Substitutions in a nanobody against a Bacillota transcriptional regulator

Target, a transcriptional regulator from Bacillota (possibly a single domain of it): MYNRIKDLCEKKGLNGKEFGALLGLKKSPLTDWKNEKAKPTVEQVIAMCDIFATTAEYIIFGKECTELSKEENSIIMAYRKADPAIQQATKKLLDIPEITSQRVEGEELSSSRTG

Starting nanobody, numbered sequentially along the chain: QVQLVESGGGLVQPGGSLRLSCAASGSIFGINVMGWYRQAPGKQRELVAHIYSRYVGLYADSVKGRFTISRDNAKNTVYLQMNSLKPEDTAVYYCNEIELYDDYYSGGGSRLYYSWGQGTQVTVSS

Predicted complex (target, then binder):
């Protein structure tokens, strides 16, 4: 957790005092977090998600979200707006299983790991 | 440049409630940290609360459980609901905004800019 927070600060060019100020602190929390004398609170983790435009999963666990391409986003948005009949036809065309069963096709489905 | 206008201060008895408002105007874009600070006579300005775009508040220990910070992004307004007021809460309350800017001309890091309101007086006295 500390190393990821430190890396995020460096990418933004924030020194520890500036980072502390964004959290409403008079001084940097980074030394205490590095030395495990304190841990970020849940509220501080949520605030860091806003400050760094990242997720709690990344800060806490180091898990990165997979982003969709512009084309993939467009397909999803079109599907959401389509009539149920078109949605059903699209799922059949793409060989997408119903709720009770799934087909997992190799590496493609595992590379879609967030969502 | 951000302009901040506070309102809602006044005189209240101990145990009473007040709601402060801070209307923000000017060039506010994206994620900005907003909040409230207070300064009692002869004391340094101290944090009361910060609020972030996900509506999470960070509070000074002295006000936790009694004060609630909230925001209405449609109105560009931040609120401080103050309950169970005590005489030691007597101070001038300042709205603030902290902006993080990238220095794109130098390719350097980010810079912090602070904006402050003029303050609103809160007096808790019987």
């Amino acid at each position: 957790m500390y190393n990821r927070i430190k890396d995020l600060c460096e990418k933004k060019g924030l020194n520890g005092k500036e980072f502390g100020a964004l959290l409403g602190l008079k001084k940097s929390p980074l030394t205490d977090w590095k030395n495990e004398k304190a841990k970020p609170t849940v509220e501080q983790v949520i605030a860091m998600c806003d400050i760094f435009a990242t997720t709690a999963e990344y800060i806490i666990f180091g898990k990165e979200c997979t982003e969709l391409s512009k084309e993939e986003n467009s397909i999803i948005m079109a599907y959401r707006k389509a009539d149920p009949a078109i949605q059903q036809a699209t799922k059949k065309l793409l060989d997408i299983p119903e709720i009770t069963s799934q087909r997992v096709e190799g590496e493609e489905l595992s590379s879609s790991r967030t969502g | 440049q951000v302009q901040l206008v506070e309102s809602g201060g006044g005189l209240v008895q101990p145990g009473g409630s007040l709601r402060l408002s801070c209307a923000a105007s000017g060039s506010i874009f994206g994620i900005n940290v907003m909040g409230w600070y207070r300064q009692a006579p002869g004391k340094q300005r101290e944090l009361v609360a910060h609020i972030y775009s996900r509506y999470v508040g960070l509070y000074a220990d002295s006000v936790k459980g009694r004060f609630t910070i909230s925001r209405d992004n449609a109105k560009n307004t931040v609120y401080l609901q103050m309950n169970s007021l005590k005489p030691e809460d007597t101070a001038v309350y300042y709205c603030n905004e902290i902006e993080l800017y990238d220095d794109y001309y130098s390719g350097g890091g980010s810079r912090l800019y602070y904006s402050w309101g003029q303050g609103t007086q809160v007096t808790v006295s019987s």

Nothing was tested at the bench; all structures and effects on binding were model predictions.

The first mutant combined Ser110Gln and Leu112Tyr in CDR3. Ser110 had hydrogen-bonded to the backbone of target Lys12, and Leu112 had rested against target Glu18 and Leu22. The mutant underperformed the reference, the starting design, in silico. It could not be placed reliably, perhaps because one or both larger side chains crowded the loop.

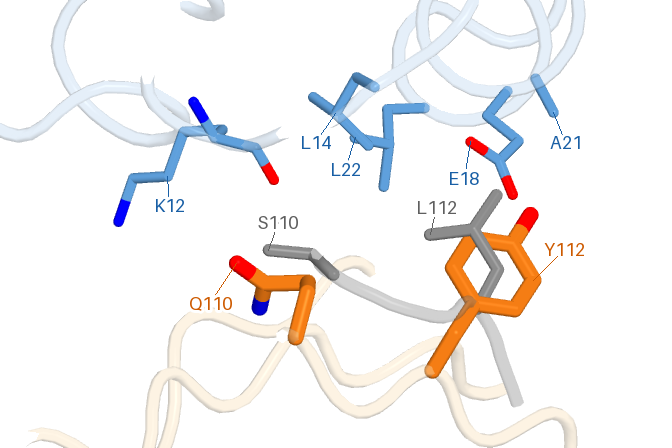
Ser110Gln and Leu112Tyr overlaid on the reference pose near target Lys12, Glu18 and Leu22, with old side chains gray, new ones orange and target residues blue. Only one of the repeated predictions is pictured each time, with dashes for its possible hydrogen bonds; some don't hold up in repeat predictions, and the text doesn't count them.

Leu58Gly in CDR2 was paired with Leu100Met in CDR3. Leu58 had contacted target Leu23, Glu43 and Gln44, and Leu100 had met target Leu14. By the score, the pair was inferior. Its binding mode was uncertain; glycine may have left a gap, though methionine could also have contributed.

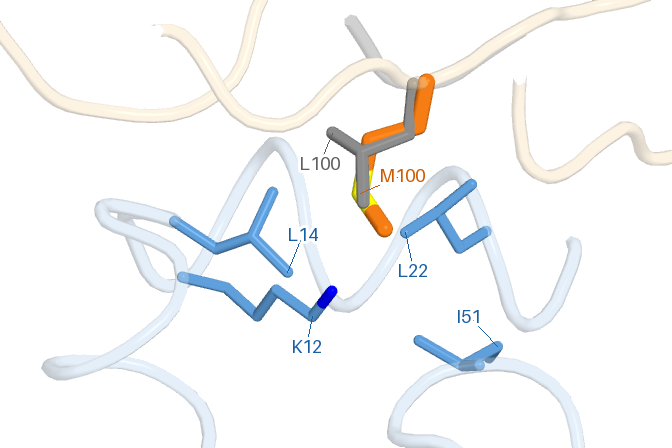
Leu100Met overlaid on the reference pose near target Leu14 and Leu22.

Leu58Met and Ser110Tyr replaced the leucine beside target Leu23, Glu43 and Gln44 and the serine bonded to target Lys12. This mutant underperformed in silico. No dependable pose emerged, so contacts could not explain the loss.

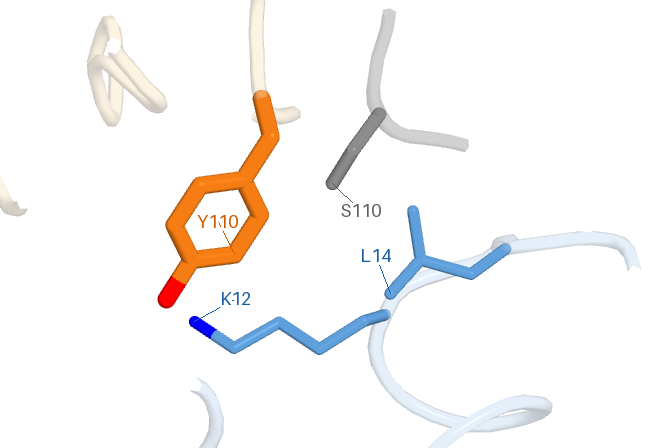
Ser110Tyr overlaid on the reference pose near target Lys12 and Leu14.

Ser53Thr in CDR2 came with Leu100Phe. Ser53 had hydrogen-bonded to target Asp50, while Leu100 had touched target Leu14. The score left this mutant about level with the reference, which was retained. Threonine, also bearing a hydroxyl, preserved the bonding. Phenylalanine reached target Glu18 as well as Leu14, but binder Ser110 lost a hydrogen bond to the target's Lys12 backbone, possibly offsetting any gain.

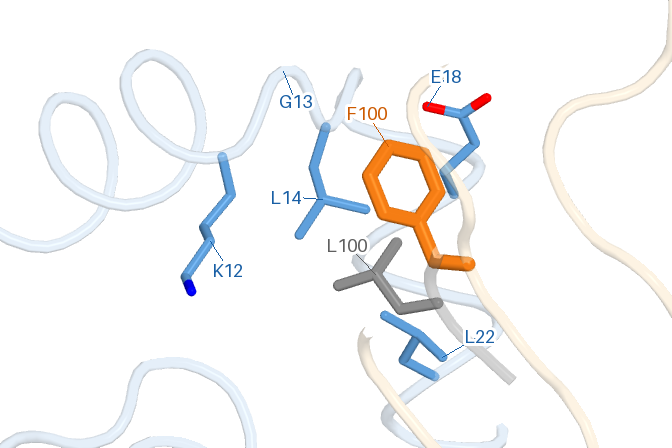
Leu100Phe beside target Leu14 and Glu18.

Ile31Tyr in CDR1 was combined with Val56Ala in CDR2. Ile31 had only grazed target Asp50, whereas Val56 had lain against target Glu43, Ile46 and Ala47. The mutant outperformed the reference in silico and replaced it. Tyr31 hydrogen-bonded to Asp50 and covered both it and target Ile51, while Ala56 just brushed Ile46. Binder His50 moved its hydrogen bond from the backbone of target Gly24 to that of Leu22, and binder Tyr114 gained target Ala21. The tyrosine's ring and hydroxyl plausibly helped, but neither substitution was tested alone.

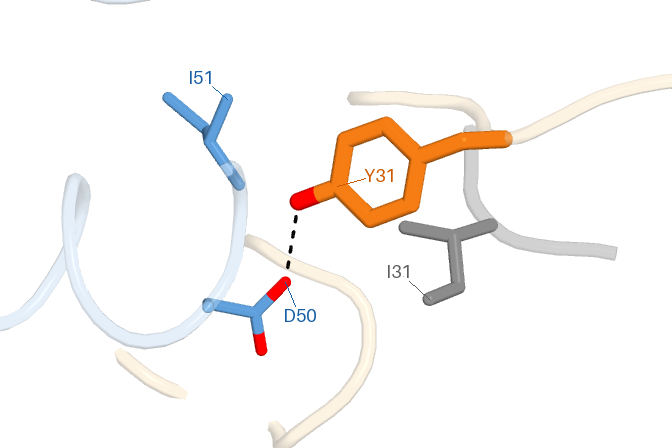
Ile31Tyr beside target Asp50 and Ile51, with the earlier binder overlaid on the new pose.

Ala56Val, Gly57Ala and Leu112Phe were made together. Ala56 and Gly57 had lightly touched target Ile46 and Glu43, respectively, and Leu112 had sat on target Glu18 and Leu22. The result was far inferior by the score. The model found no trustworthy placement. Added bulk may have interfered, although Val56 had fitted in the starting design.

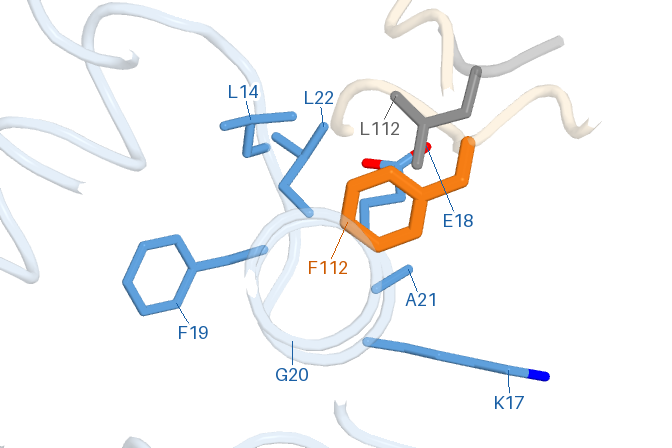
Leu112Phe overlaid on the reference pose near target Glu18, Ala21 and Leu22.

Tyr55Gly removed a CDR2 ring that had made no lasting contact with the target. In silico, this mutant outperformed the reference and took its place. Gly55 only skimmed target Asp50, too little to explain the gain; its flexibility may have let the loop settle more comfortably.

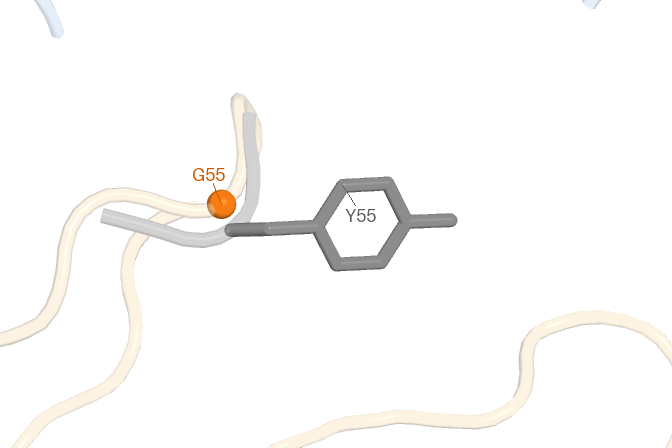
Tyr55Gly, with the earlier binder overlaid on the new pose and no target residue near enough to draw.

Ser110Arg and Leu112Pro altered the CDR3 residues that had bonded to the backbone of target Lys12 and leaned on target Glu18 and Leu22. The mutant underperformed by a wide margin in silico. Arg110 scarcely reached Lys12, and Pro112 lay against target Leu14 and Leu22. The pose shifted, and binder Tyr31 lost its hydrogen bond to target Asp50 and its packing against Ile51. Arginine's size or proline's rigidity may have disturbed the whole approach.

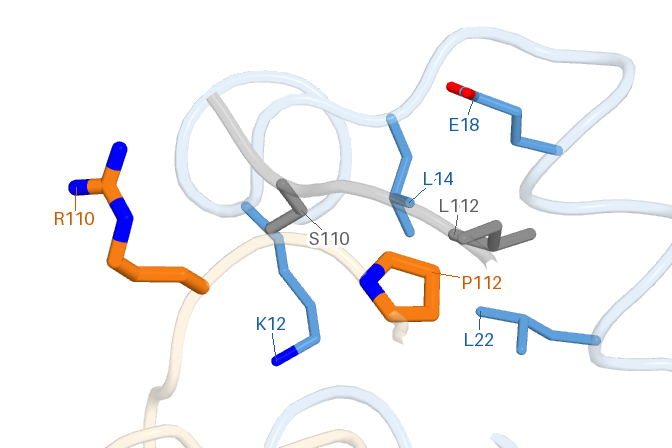
Ser110Arg and Leu112Pro near target Lys12, Leu14, Glu18 and Leu22.

Tyr31Glu replaced the tyrosine that had covered target Asp50 and Ile51, hydrogen-bonding to the former and to the backbone of the latter. The score ranked it inferior. Glu31 held no stable contact, although binder Arg54 gained contacts with target Cys49. A carboxylate was probably repelled by Asp50 and offered Ile51 little nonpolar surface.

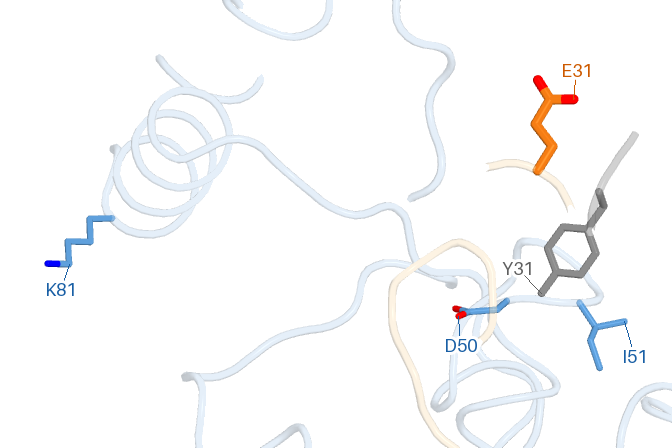
Tyr31Glu near target Asp50 and Ile51.

Ile28Leu and Phe29Ser in CDR1 accompanied Arg111Lys in CDR3. None of the old residues had engaged the target consistently. Superior by the score, the mutant became the reference. Leu28 and Ser29 stayed out of contact, but Lys111 lay against target Gly13 and Glu18, its backbone hydrogen-bonding to the latter. Binder Arg54 also reached target Ala53. The slimmer lysine may have fitted better, though indirect effects from CDR1 could not be excluded.

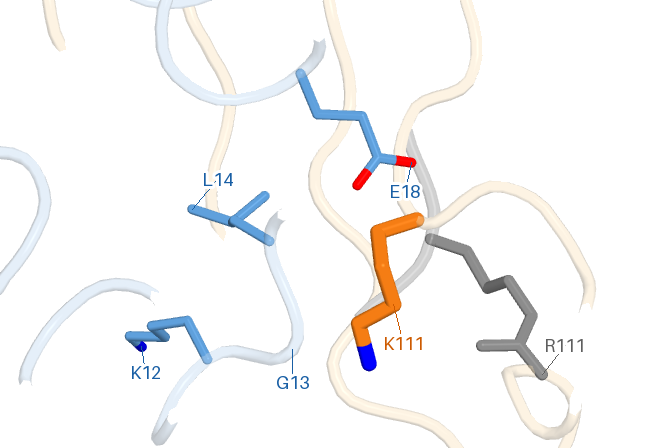
Arg111Lys beside target Gly13 and Glu18.

Tyr31Val and Tyr114Asp removed the rings resting on target Asp50 and Ile51 and, in CDR3, on target Ala21. This mutant was much inferior by the score. Val31 just brushed Ile51, Asp114 had no persistent partner, and binder Arg54 and Gly55 each lost hydrogen bonding to Asp50. Valine probably lacked the reach and hydroxyl of tyrosine, while aspartate seemed ill suited to a nonpolar alanine.

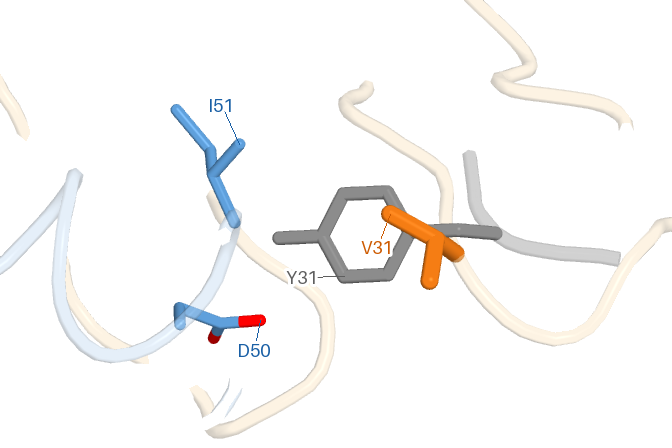
Tyr31Val near target Asp50 and Ile51.

Ile98Leu changed a CDR3 residue that had been in marginal contact with target Ala21 and Leu22. It underperformed in silico. Leu98 sat more fully against both and binder Ser53 gained a hydrogen bond to target Asp50, but binder Arg54 lost target Ala53 and its bond to the Asp50 backbone, and Gly55 lost its bond to Asp50. Closer packing here may have nudged CDR2 out of position.

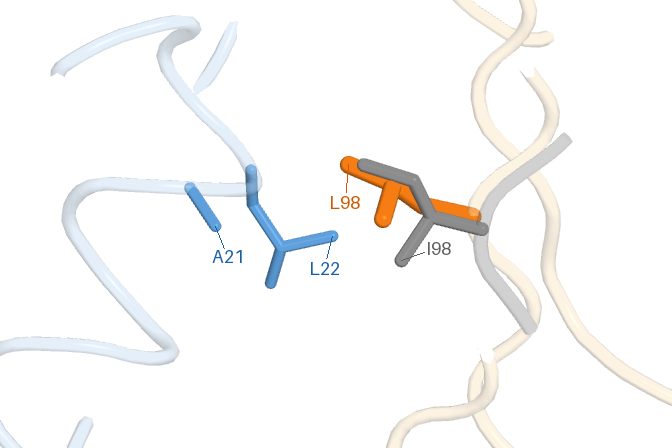
Ile98Leu beside target Ala21 and Leu22.

Gly57Ile in CDR2 and Gly108Val in CDR3 replaced glycines that had no regular target contact in the reference. The mutant outperformed it in silico and was carried forward. Neither new side chain engaged the target, and binder Ser53 lost its backbone hydrogen bond to target Asp50, so the contacts did not explain the gain. Stiffer loops were one possibility.

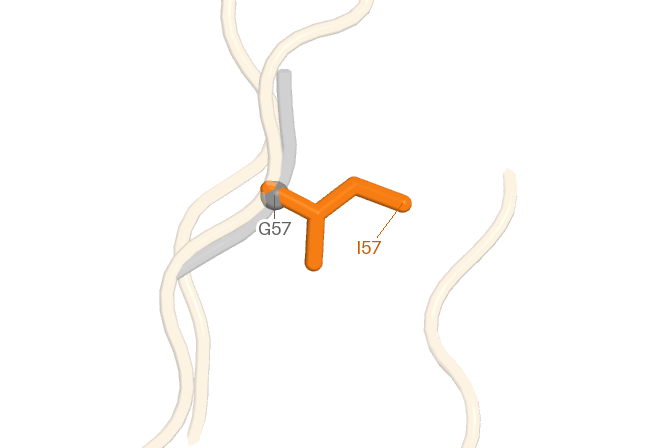
Gly57Ile, with no target residue close enough to be shown.

Arg54Tyr in CDR2 was combined with Ile98Leu. Arg54 had formed a salt bridge and hydrogen bonds with target Asp50 and touched target Ala53; Ile98 had grazed target Ala21 and Leu22. By the score, the mutant was inferior. Tyr54 still lay against Asp50 and bonded to it through its own backbone, but the salt bridge was gone, and Leu98 again sat closer to its partners. Losing the charge plausibly hurt, but Ile98Leu had already underperformed alone.

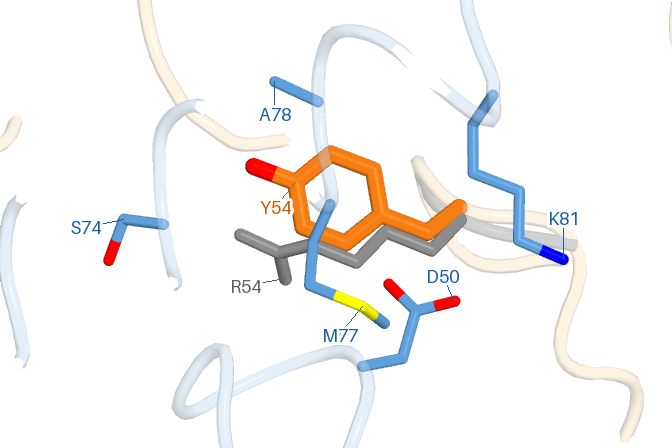
Arg54Tyr near target Asp50, with the reference overlaid on the new pose.

Tyr52Asn shortened a CDR2 residue that had hydrogen-bonded to the backbone of target Leu22 and lain across target Ala47, Asp50 and Ile51. The mutant underperformed severely in silico. No reliable complex was predicted, suggesting that a small amide could neither span these residues nor cover their nonpolar surface.

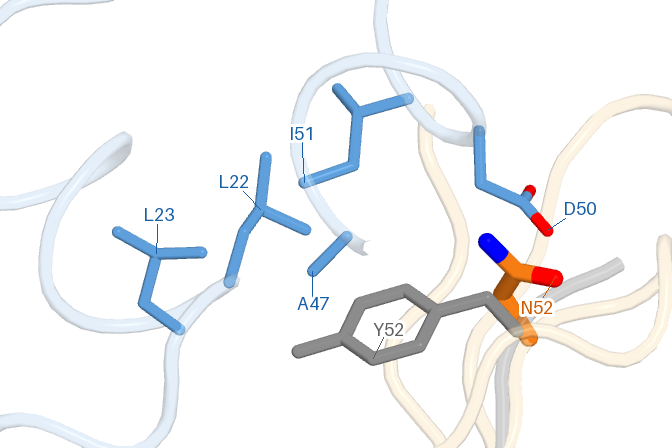
Tyr52Asn overlaid on the reference pose near target Leu22, Ala47, Asp50 and Ile51.

The best design carried Ile28Leu, Phe29Ser, Ile31Tyr, Tyr55Gly, Val56Ala, Gly57Ile, Gly108Val and Arg111Lys. It far outperformed the start in silico, and its interface was predicted with confidence.

Final sequence: QVQLVESGGGLVQPGGSLRLSCAASGSLSGYNVMGWYRQAPGKQRELVAHIYSRGAILYADSVKGRFTISRDNAKNTVYLQMNSLKPEDTAVYYCNEIELYDDYYSGVGSKLYYSWGQGTQVTVSS

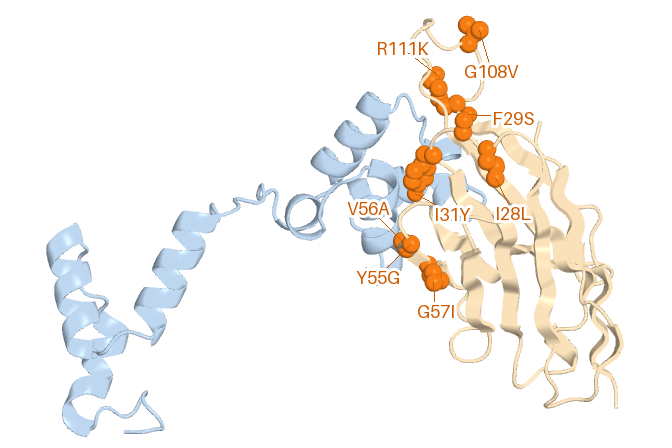
The final complex, with the target pale blue, the binder pale orange and side chains differing from the start as orange spheres.

Overall, the predictions favored surrounding target Asp50 with hydrogen-bond donors and covering the nonpolar surface nearby. Tyrosines at binder positions 31 and 52 served both Asp50 and Ile51, Arg54 supplied a complementary charge, and small residues at 55 and 56 offered their backbones to Asp50. Binder His50 and Tyr52 bonded to the backbone of target Leu22, while binder Leu58 and Lys64 met target Glu43 through packing and a salt bridge. In CDR3, the favored set was a small polar Ser110 and Lys111 at target Glu18, aliphatic Leu112 on Leu22, and aromatic Tyr114 on Ala21.

The predictions disfavored an acid at binder position 31, asparagine at 52, and leucine at 98 despite its closer packing. Larger residues at 110, rings at 112, replacements of Leu58, and Val31, Tyr54 and Asp114 also appeared best avoided, though each was seen only alongside other substitutions.